The target was catechol O-methyltransferase domain-containing protein 1, isoform X2, from Anguilla eels, or possibly one domain of it. Its site combined a helical surface rich in aromatic residues with strands bordered by charged side chains. The starting design was a 71-residue minibinder with three helices and a C-terminal strand.

Target sequence: MQTQIFQRRYSHHAICSQQFNEGTTSTGETQIGMYTGYNALSMALALPQDGRVVACEINENYTNMGKPFFQEAGVDQKIDIRLQPALKTLDDLLAAGEAETFDFVFIDADKQNYENYYEKSLQLVSKGGIIAIDNVLWGGRVIAPAGDDLATQTIDRLNKKLHKDDRIDLSLLAVADGLTLAFKR

Starting binder: NEEQLKVLERFFDEFFDEEDAEKGRAVAALVHGEEVPVSGELSEKDKEVLRKVRETLKKRKEKGAKFLIIS

Backbone model:
């Protein structure tokens, strides 16, 4: 059953977001940077009391802006922000013996590292776990790359790898710029 | 609960506009067990994968699941 919150709320609030962001040097950068906190809050709310969200973030300002919302929702204790480069966090998790302990991974980061994120995520998720990968199509820009665009080349290479990967069941959803779901066998 | 979801709604209102939100809706819908908004018809393979993902997440959340965000 769909909730009214997901169906209704996006139609009425663009002005509020615009007004809040006018006090910054770059409105678009703040919006992009706050997706980590938004996703962390959304996921923490979907989890039971003993659930856990590990979130990779490098900008302390975006983390600080999100924390009051986590506290108000009563889920701050579920959210573990790792304020460091994402590859270091992934390596730290593997070194801590957390391979095959995660149930869901969402990748929405620097495209040049997507192959590395995917392979480490596959080690971190348990059998039956899910890896969701964002922006695999980039609204058509992947179709006609500039030729030396490393991010686009990496996305293309990753997509070809995923289609051949017998460790997963793959689905590519037509949502926004593409959302890939990999179910670990 | 409803009060917690209102906090999520206010987070969105504070930082985002409606035109940039479609992807966030898809991931949020997936993890909350809601219908994922897709723009086209799904193949039977895609439907099967999506069903398995939803069933798995439902079961994993009963036991205290662990999620990772790579940004």
């Amino acid at each position: 059953m769909q909730t009214q919150i997901f169906q209704r709320r996006y139609s009425h609030h663009a002005i509020c977001s615009q007004q809040f962001n006018e006090g910054t040097t770059s409105t678009g950068e703040t919006q992009i940077g706050m997706y980590t906190g938004y996703n962390a809050l959304s996921m923490a709310l979907a989890l039971p009391q003993d659930g856990r969200v590990v979130a990779c973030e490098i900008n302390e300002n975006y983390t600080n802006m999100g924390k009051p919302f986590f506290q108000e929702a009563g889920v701050d204790q579920k959210i573990d922000i790792r304020l460091q480069p994402a590859l270091k966090t992934l390596d730290d998790l593997l070194a801590a013996g957390e391979a095959e302990t995660f149930d869901f991974v969402f990748i929405d980061a620097d495209k040049q590292n997507y192959e590395n994120y995917y392979e480490k995520s596959l080690q971190l998720v348990s059998k039956g776990g899910i890896i969701a990968i964002d922006n695999v199509l980039w609204g058509g820009r992947v179709i006609a790359p500039a030729g030396d665009d490393l991010a686009t080349q990496t996305i293309d290479r990753l997509n070809k790898k995923l289609h051949k990967d017998d460790r997963i069941d793959l689905s590519l959803l037509a949502v926004a710029d593409g959302l890939t779901l990999a179910f670990k066998r | 609960n409803e009060e917690q979801l209102k906090v999520l709604e206010r987070f969105f209102d504070e930082f985002f506009d409606e035109e940039d939100a479609e992807k966030g809706r898809a991931v949020a819908a997936l993890v909350h067990g809601e219908e994922v908004p897709v723009s086209g018809e799904l193949s039977e393979k895609d439907k099967e994968v999506l069903r398995k993902v939803r069933e798995t997440l439902k079961k994993r959340k009963e036991k205290g699941a662990k999620f990772l965000i790579i940004s």

Nothing was measured: all structures and effects on binding were predicted by a model. Each step was compared with the baseline, the best design up to that point.

## Step 1: E2K+V49A+I70G

With E2K+V49A+I70G, predicted binding fell far below the baseline. The binder's strand residue Ile70 had rested against target Leu90, Val105, Ile107 and Tyr117, with backbone hydrogen bonds to Phe106 and Asp108. Glycine kept none of this, and the pose shifted. Binder Ala49 only grazed the target, while position 2 had no stable contact either way. Losing the strand's hydrophobic anchor was the likeliest cause, although it was not tested alone.

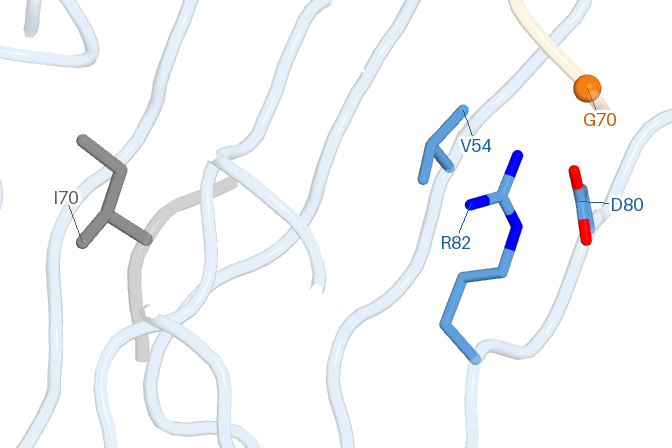
I70G near target Val54, Asp80 and Arg82, with the old binder laid onto the new pose (old side chain gray, new orange, target residues blue). Dashes in these pictures mark polar contacts in a single prediction; the description keeps to bonds found in a majority of the models.

## Step 2: D17N

Put simply, D17N was predicted to leave binding about as tight as before. Both side chains at this binder loop position merely brushed target Gln31, so the charge appeared to matter little. The baseline was kept.

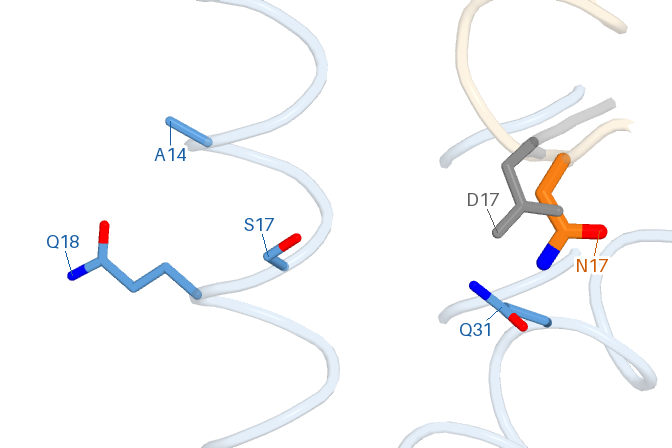
D17N with target Ala14, Ser17, Gln18 and Gln31.

## Step 3: F67M

All told, the F67M variant was modelled to bind much like the baseline, and it was not adopted. In the binder's strand, methionine retained phenylalanine's contacts with target Met43, Leu47 and Phe104 and its backbone bonds to Arg52 and Val54. A flexible hydrophobic side chain apparently sufficed in this design.

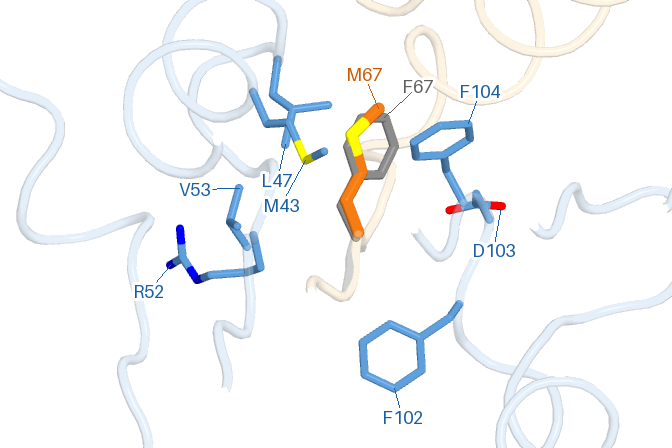
F67M with target Met43, Leu47 and Phe104.

## Step 4: V7I+D13V+D17Y

Following V7I+D13V+D17Y, the target was expected to be bound less well than by the baseline. In the binder's first helix, Ile7 met the same target residues as valine (Phe69, Glu72 and Ala73), and Val13 lost a marginal contact. Binder Tyr17 settled against target Gln31, but binder Asp20 lost its backbone bond to target Tyr35. The contacts singled out no swap.

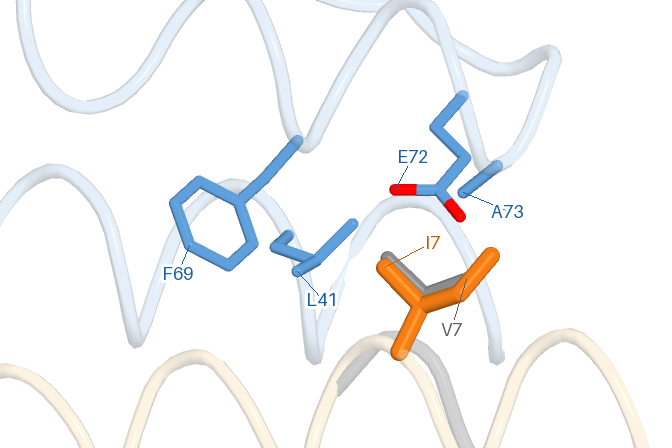
V7I with target Leu41, Phe69, Glu72 and Ala73.

## Step 5: E14Y+F16M+L42Y

For E14Y+F16M+L42Y, the computed call was no real difference, so the baseline stood. Binder position 14 stayed against target Phe69. In the following loop, Met16 kept phenylalanine's contacts with target Tyr35 and Tyr38, gave up Gln31 and Met34, and made backbone bonds to His13 and Ser17. Binder Tyr42 had no lasting contact. Gains and losses may have cancelled.

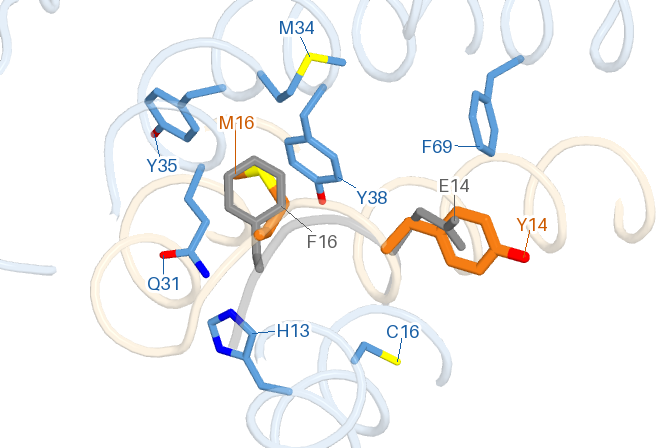
F16M and E14Y with target His13, Gln31, Met34, Tyr35, Tyr38 and Phe69.

## Step 6: F11M+V38W+D46Y

The predicted verdict on F11M+V38W+D46Y was an impaired binder. Phe11 of the binder's first helix had lain among target Met34, Gly37, Tyr38, Leu41, Gly66 and Phe69; methionine no longer reached Met34 or Gly66. Binder position 38 moved from target Leu173 to Val175, and Tyr46 exchanged a hydrogen bond with target Ser171 for contact with Leu173. Poorer filling around position 11 was one plausible contributor.

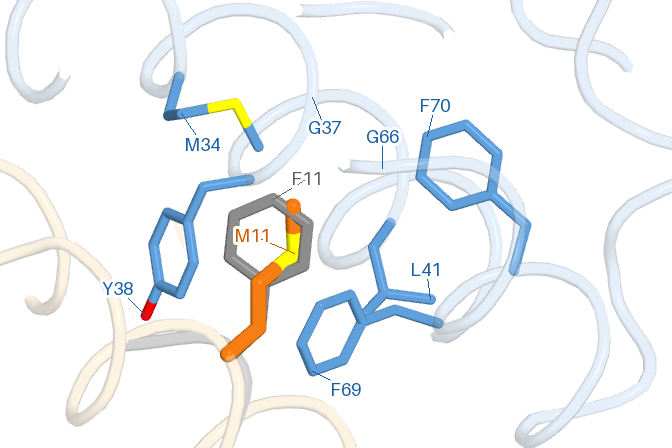
F11M with target Met34, Tyr38, Leu41, Gly66 and Phe69.

## Step 7: R25M

R25M left predicted binding essentially level and was not carried forward. In the binder's second helix, methionine added target Phe6 and Arg9 to arginine's contact with Tyr10. Nearby binder residues Ala26, Val27 and Leu30 lost hydrophobic contacts, perhaps offsetting the gain.

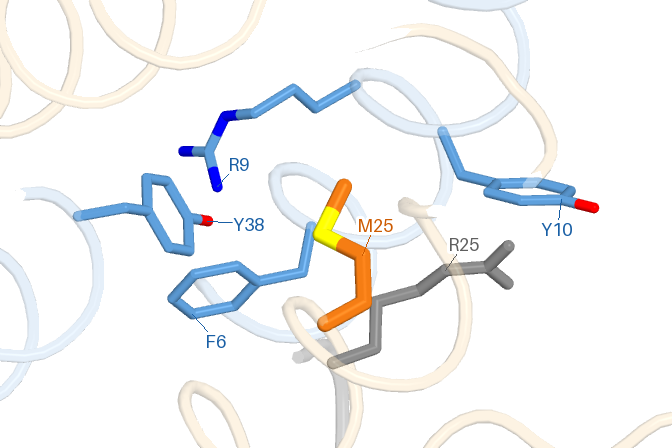
R25M with target Phe6, Arg9, Tyr10 and Tyr38.

## Step 8: F16V+V53A+I69V

F16V+V53A+I69V was predicted to make the binder stick more tightly, and this variant became the baseline. All three side chains shrank. Binder Val16 retained only target Tyr38, and Ala53, in the third helix, touched target Phe183 instead of Ile130. Binder Val69 gave up target Ala40 and Val53 but kept Asn39, Met43, Ala55 and the backbone bonds to Val54 and Cys56. Less bulk may have eased the fit, though no swap could be credited individually.

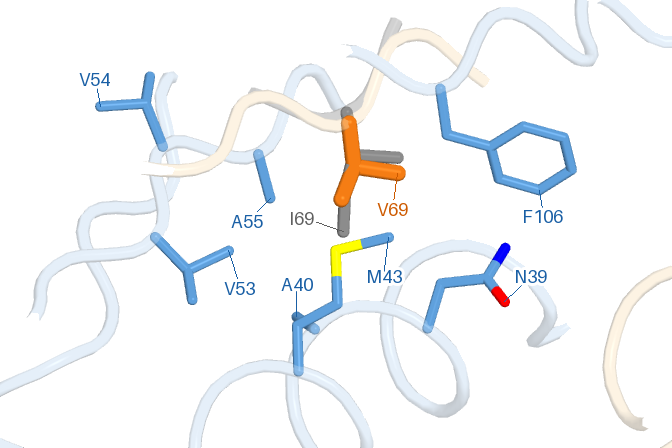
I69V with target Asn39, Ala40, Met43, Val53 and Ala55.

## Step 9: K23I+D46Y+R60N

Overall, the K23I+D46Y+R60N variant bound far more weakly in the model. Binder Lys23 lost its salt bridge to target Asp134, leaving a nonpolar side chain beside that acid. The shorter Asn60 lost arginine's salt bridge to target Asp103 and its hydrogen bonds to Ser126 and Lys127. Binder Tyr46 bonded to the backbone of target Leu172 instead of Ala174. Removing positive partners from the target's aspartates probably contributed.

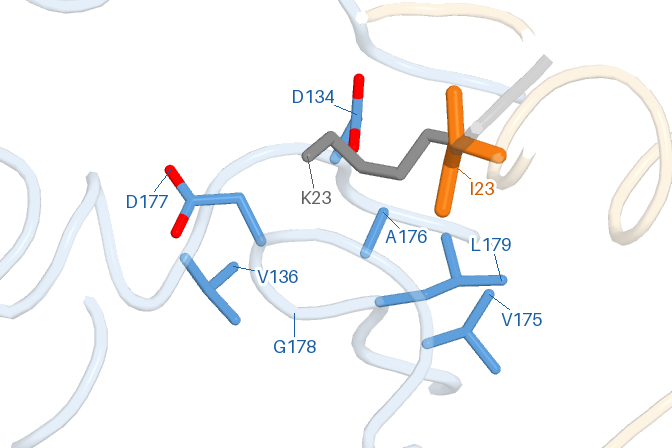
K23I with target Asp134, Val175, Ala176 and Asp177.

## Step 10: F12V+H32F+F67E

After F12V+H32F+F67E, the target was expected to be bound far worse, and the binder could not be placed reliably. In the baseline, binder Phe12 touched target Tyr38, His32 hydrogen-bonded to the backbone of target Ser42, and Phe67 lay against target Met43, Leu47 and Phe104. A charge in that last, hydrophobic setting was a likely liability, but the other swaps could have shared the blame.

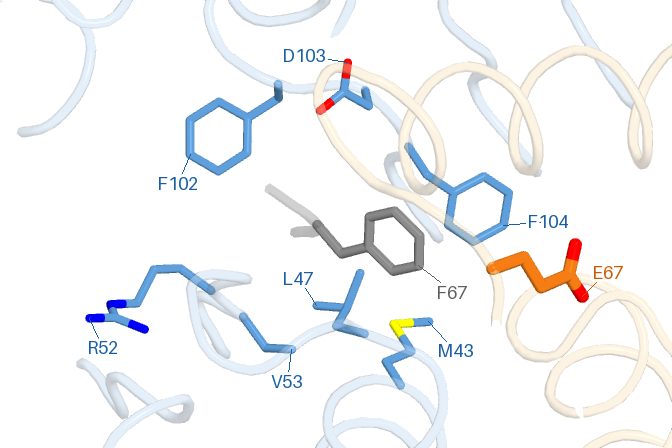
F67E, laid onto the earlier design's pose, with target Met43, Leu47 and Phe104.

## Step 11: P37Q+A53E+L68E

The computed call on P37Q+A53E+L68E was much worse, with no trustworthy binding mode. Binder Pro37 had touched target Gln7, and Ala53 target Phe183. The binder's strand residue Leu68 had nestled against target Val54, Phe102 and Val105. Glutamates at these last two positions would presumably have been costly to bury without countercharges.

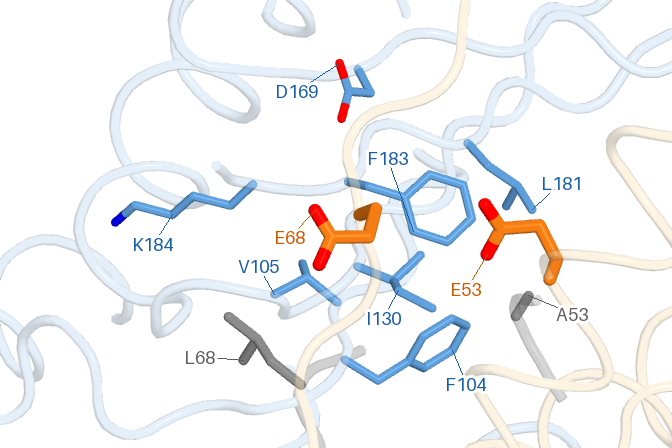
L68E and A53E, laid onto the earlier design's pose, with target Phe104, Val105, Ile130 and Phe183.

## Step 12: R25Y+K52R+L57F

R25Y+K52R+L57F was judged an impaired binder by the model. Binder position 25 remained peripheral. In the third helix, Arg52 gained a salt bridge to target Asp169, and Phe57 kept leucine's contacts with target Phe104 and Ile130. These local contacts did not explain the decline.

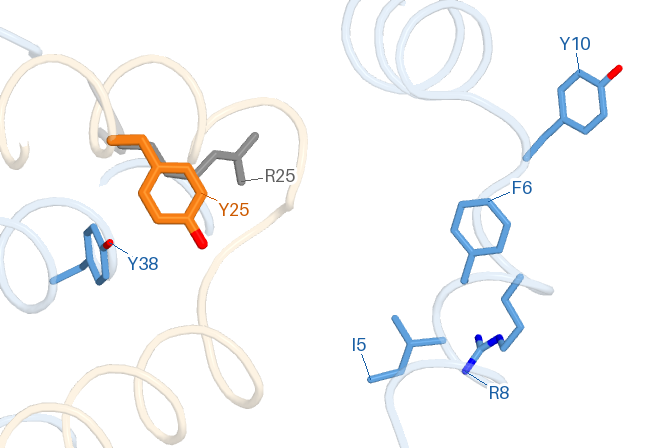
R25Y with target Ile5, Phe6, Arg8, Tyr10 and Tyr38.

## Step 13: F67M

F67M, applied to the current baseline, sent predicted binding sharply down. Methionine again preserved the contacts with target Met43, Leu47 and Phe104, so these did not explain the contrast with step 3. The binder now carried the smaller side chains from step 8, including nearby Val69, and may have depended more on the bulk of Phe67.

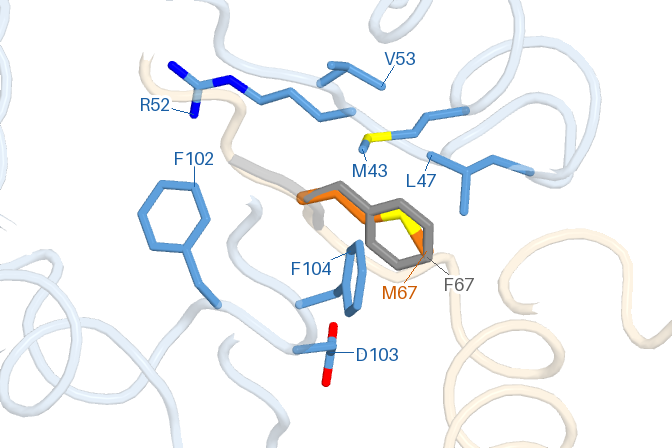
F67M with target Met43, Leu47, Arg52 and Phe104.

## Step 14: K66E

In short, K66E was predicted to loosen the binder's hold. Lys66, in the binder's strand, had formed a salt bridge with target Glu98 and a hydrogen bond with Thr101. Glutamate lost both and placed a like charge near Glu98. A new salt bridge to target Arg52 apparently did not compensate.

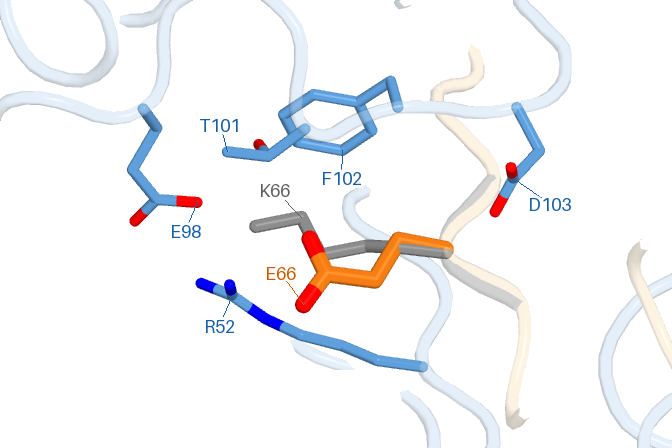
K66E with target Arg52, Glu98, Thr101 and Asp103.

## Step 15: H32M+K52M+K66L

Taken together, H32M+K52M+K66L weakened modelled binding. Binder Met32 lost histidine's hydrogen bond to target Ser42 and its contacts with Phe6, Leu45 and Ala46, while Met52 left target Phe183. Binder Leu66 kept the backbone pairing with target Asp103 but could not bond to Glu98 or Thr101. This agreed with step 14 in suggesting that the lysine's amino group mattered, although the swaps were not separated.

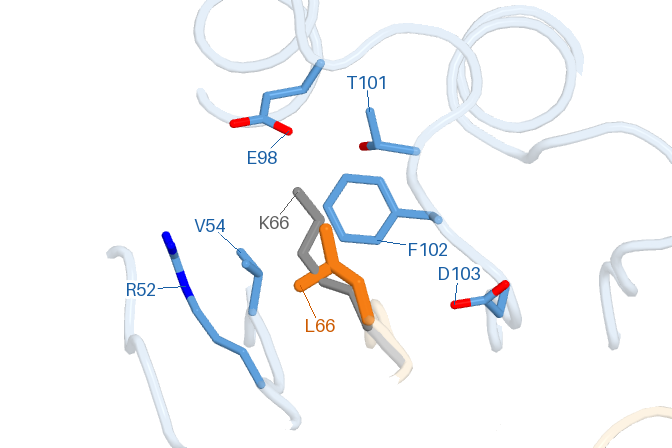
K66L with target Arg52, Glu98, Thr101 and Phe102.

## Step 16: G24A

Following G24A, the target was expected to be bound better, and the swap entered the baseline. Gly24 in the binder's second helix had only skimmed target Tyr38 and Asn39. Alanine sat against Tyr35 and Tyr38 and made a backbone hydrogen bond to Tyr35. Its methyl group probably filled a small gap, and alanine's greater helix propensity may also have helped.

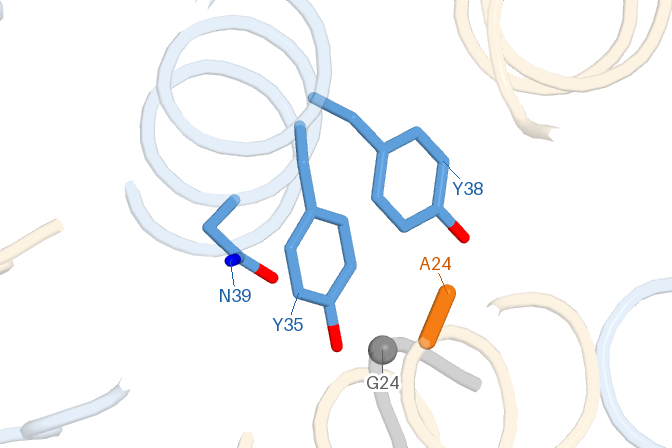
G24A with target Tyr35, Tyr38 and Asn39.

## Step 17: V7I+F15Y+L57M

For V7I+F15Y+L57M, the computed call was far worse. Each swap kept its target partners, yet the pose shifted, and binder Ala28 and Val31 lost target Phe6 and Ala46, respectively. Binder Tyr15 brought a hydroxyl to the nonpolar patch of target Met34, Met65 and Phe69, a possible penalty, but the contacts did not establish a cause.

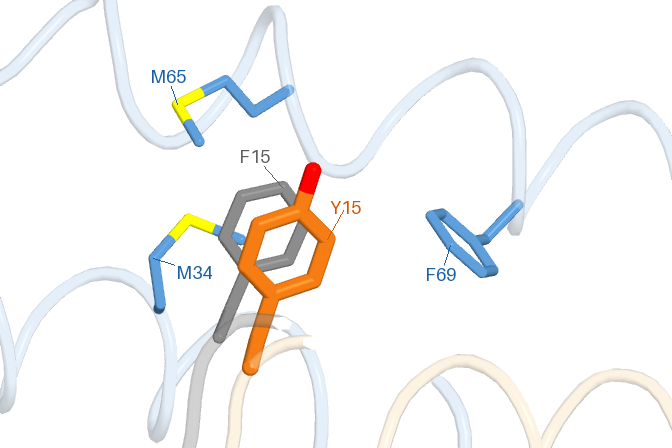
F15Y with target Met34, Met65 and Phe69.

## What the predictions favored

The best design came from step 16 and carried F16V+G24A+V53A+I69V. It had a confidently modelled interface and was predicted to bind better than the start.

Final binder: NEEQLKVLERFFDEFVDEEDAEKARAVAALVHGEEVPVSGELSEKDKEVLRKARETLKKRKEKGAKFLVIS

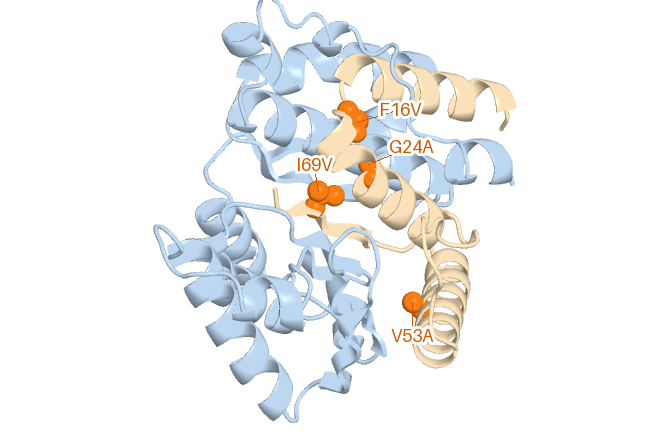
The final complex, with the target pale blue, the binder pale orange and side chains that differ from the start as orange spheres.

The predictions favored a binder strand that paired with the target's backbone on both sides and presented hydrophobic side chains: Phe67, Leu68, Val69 and Ile70. On the helical surface, binder Phe11 and Phe15 covered the patch around target Met34 and Phe69, and Ala24 fitted against target Tyr35 and Tyr38. Smaller side chains at binder positions 16, 53 and 69 were favored as a set.

The favored design also kept positive charges facing the target's acids: binder Lys23 by Asp108 and Asp134, Arg60 by Asp103, and Lys66 by Glu98. Binder His32 supplied hydrogen bonding to target Ser42. The clearest swaps to avoid were charge reversal at binder position 66 and, in the trimmed design, methionine at 67. Evidence from combined swaps also argued against acids at 53, 67 or 68, glycine at 70, and removing the charges at 23 and 60.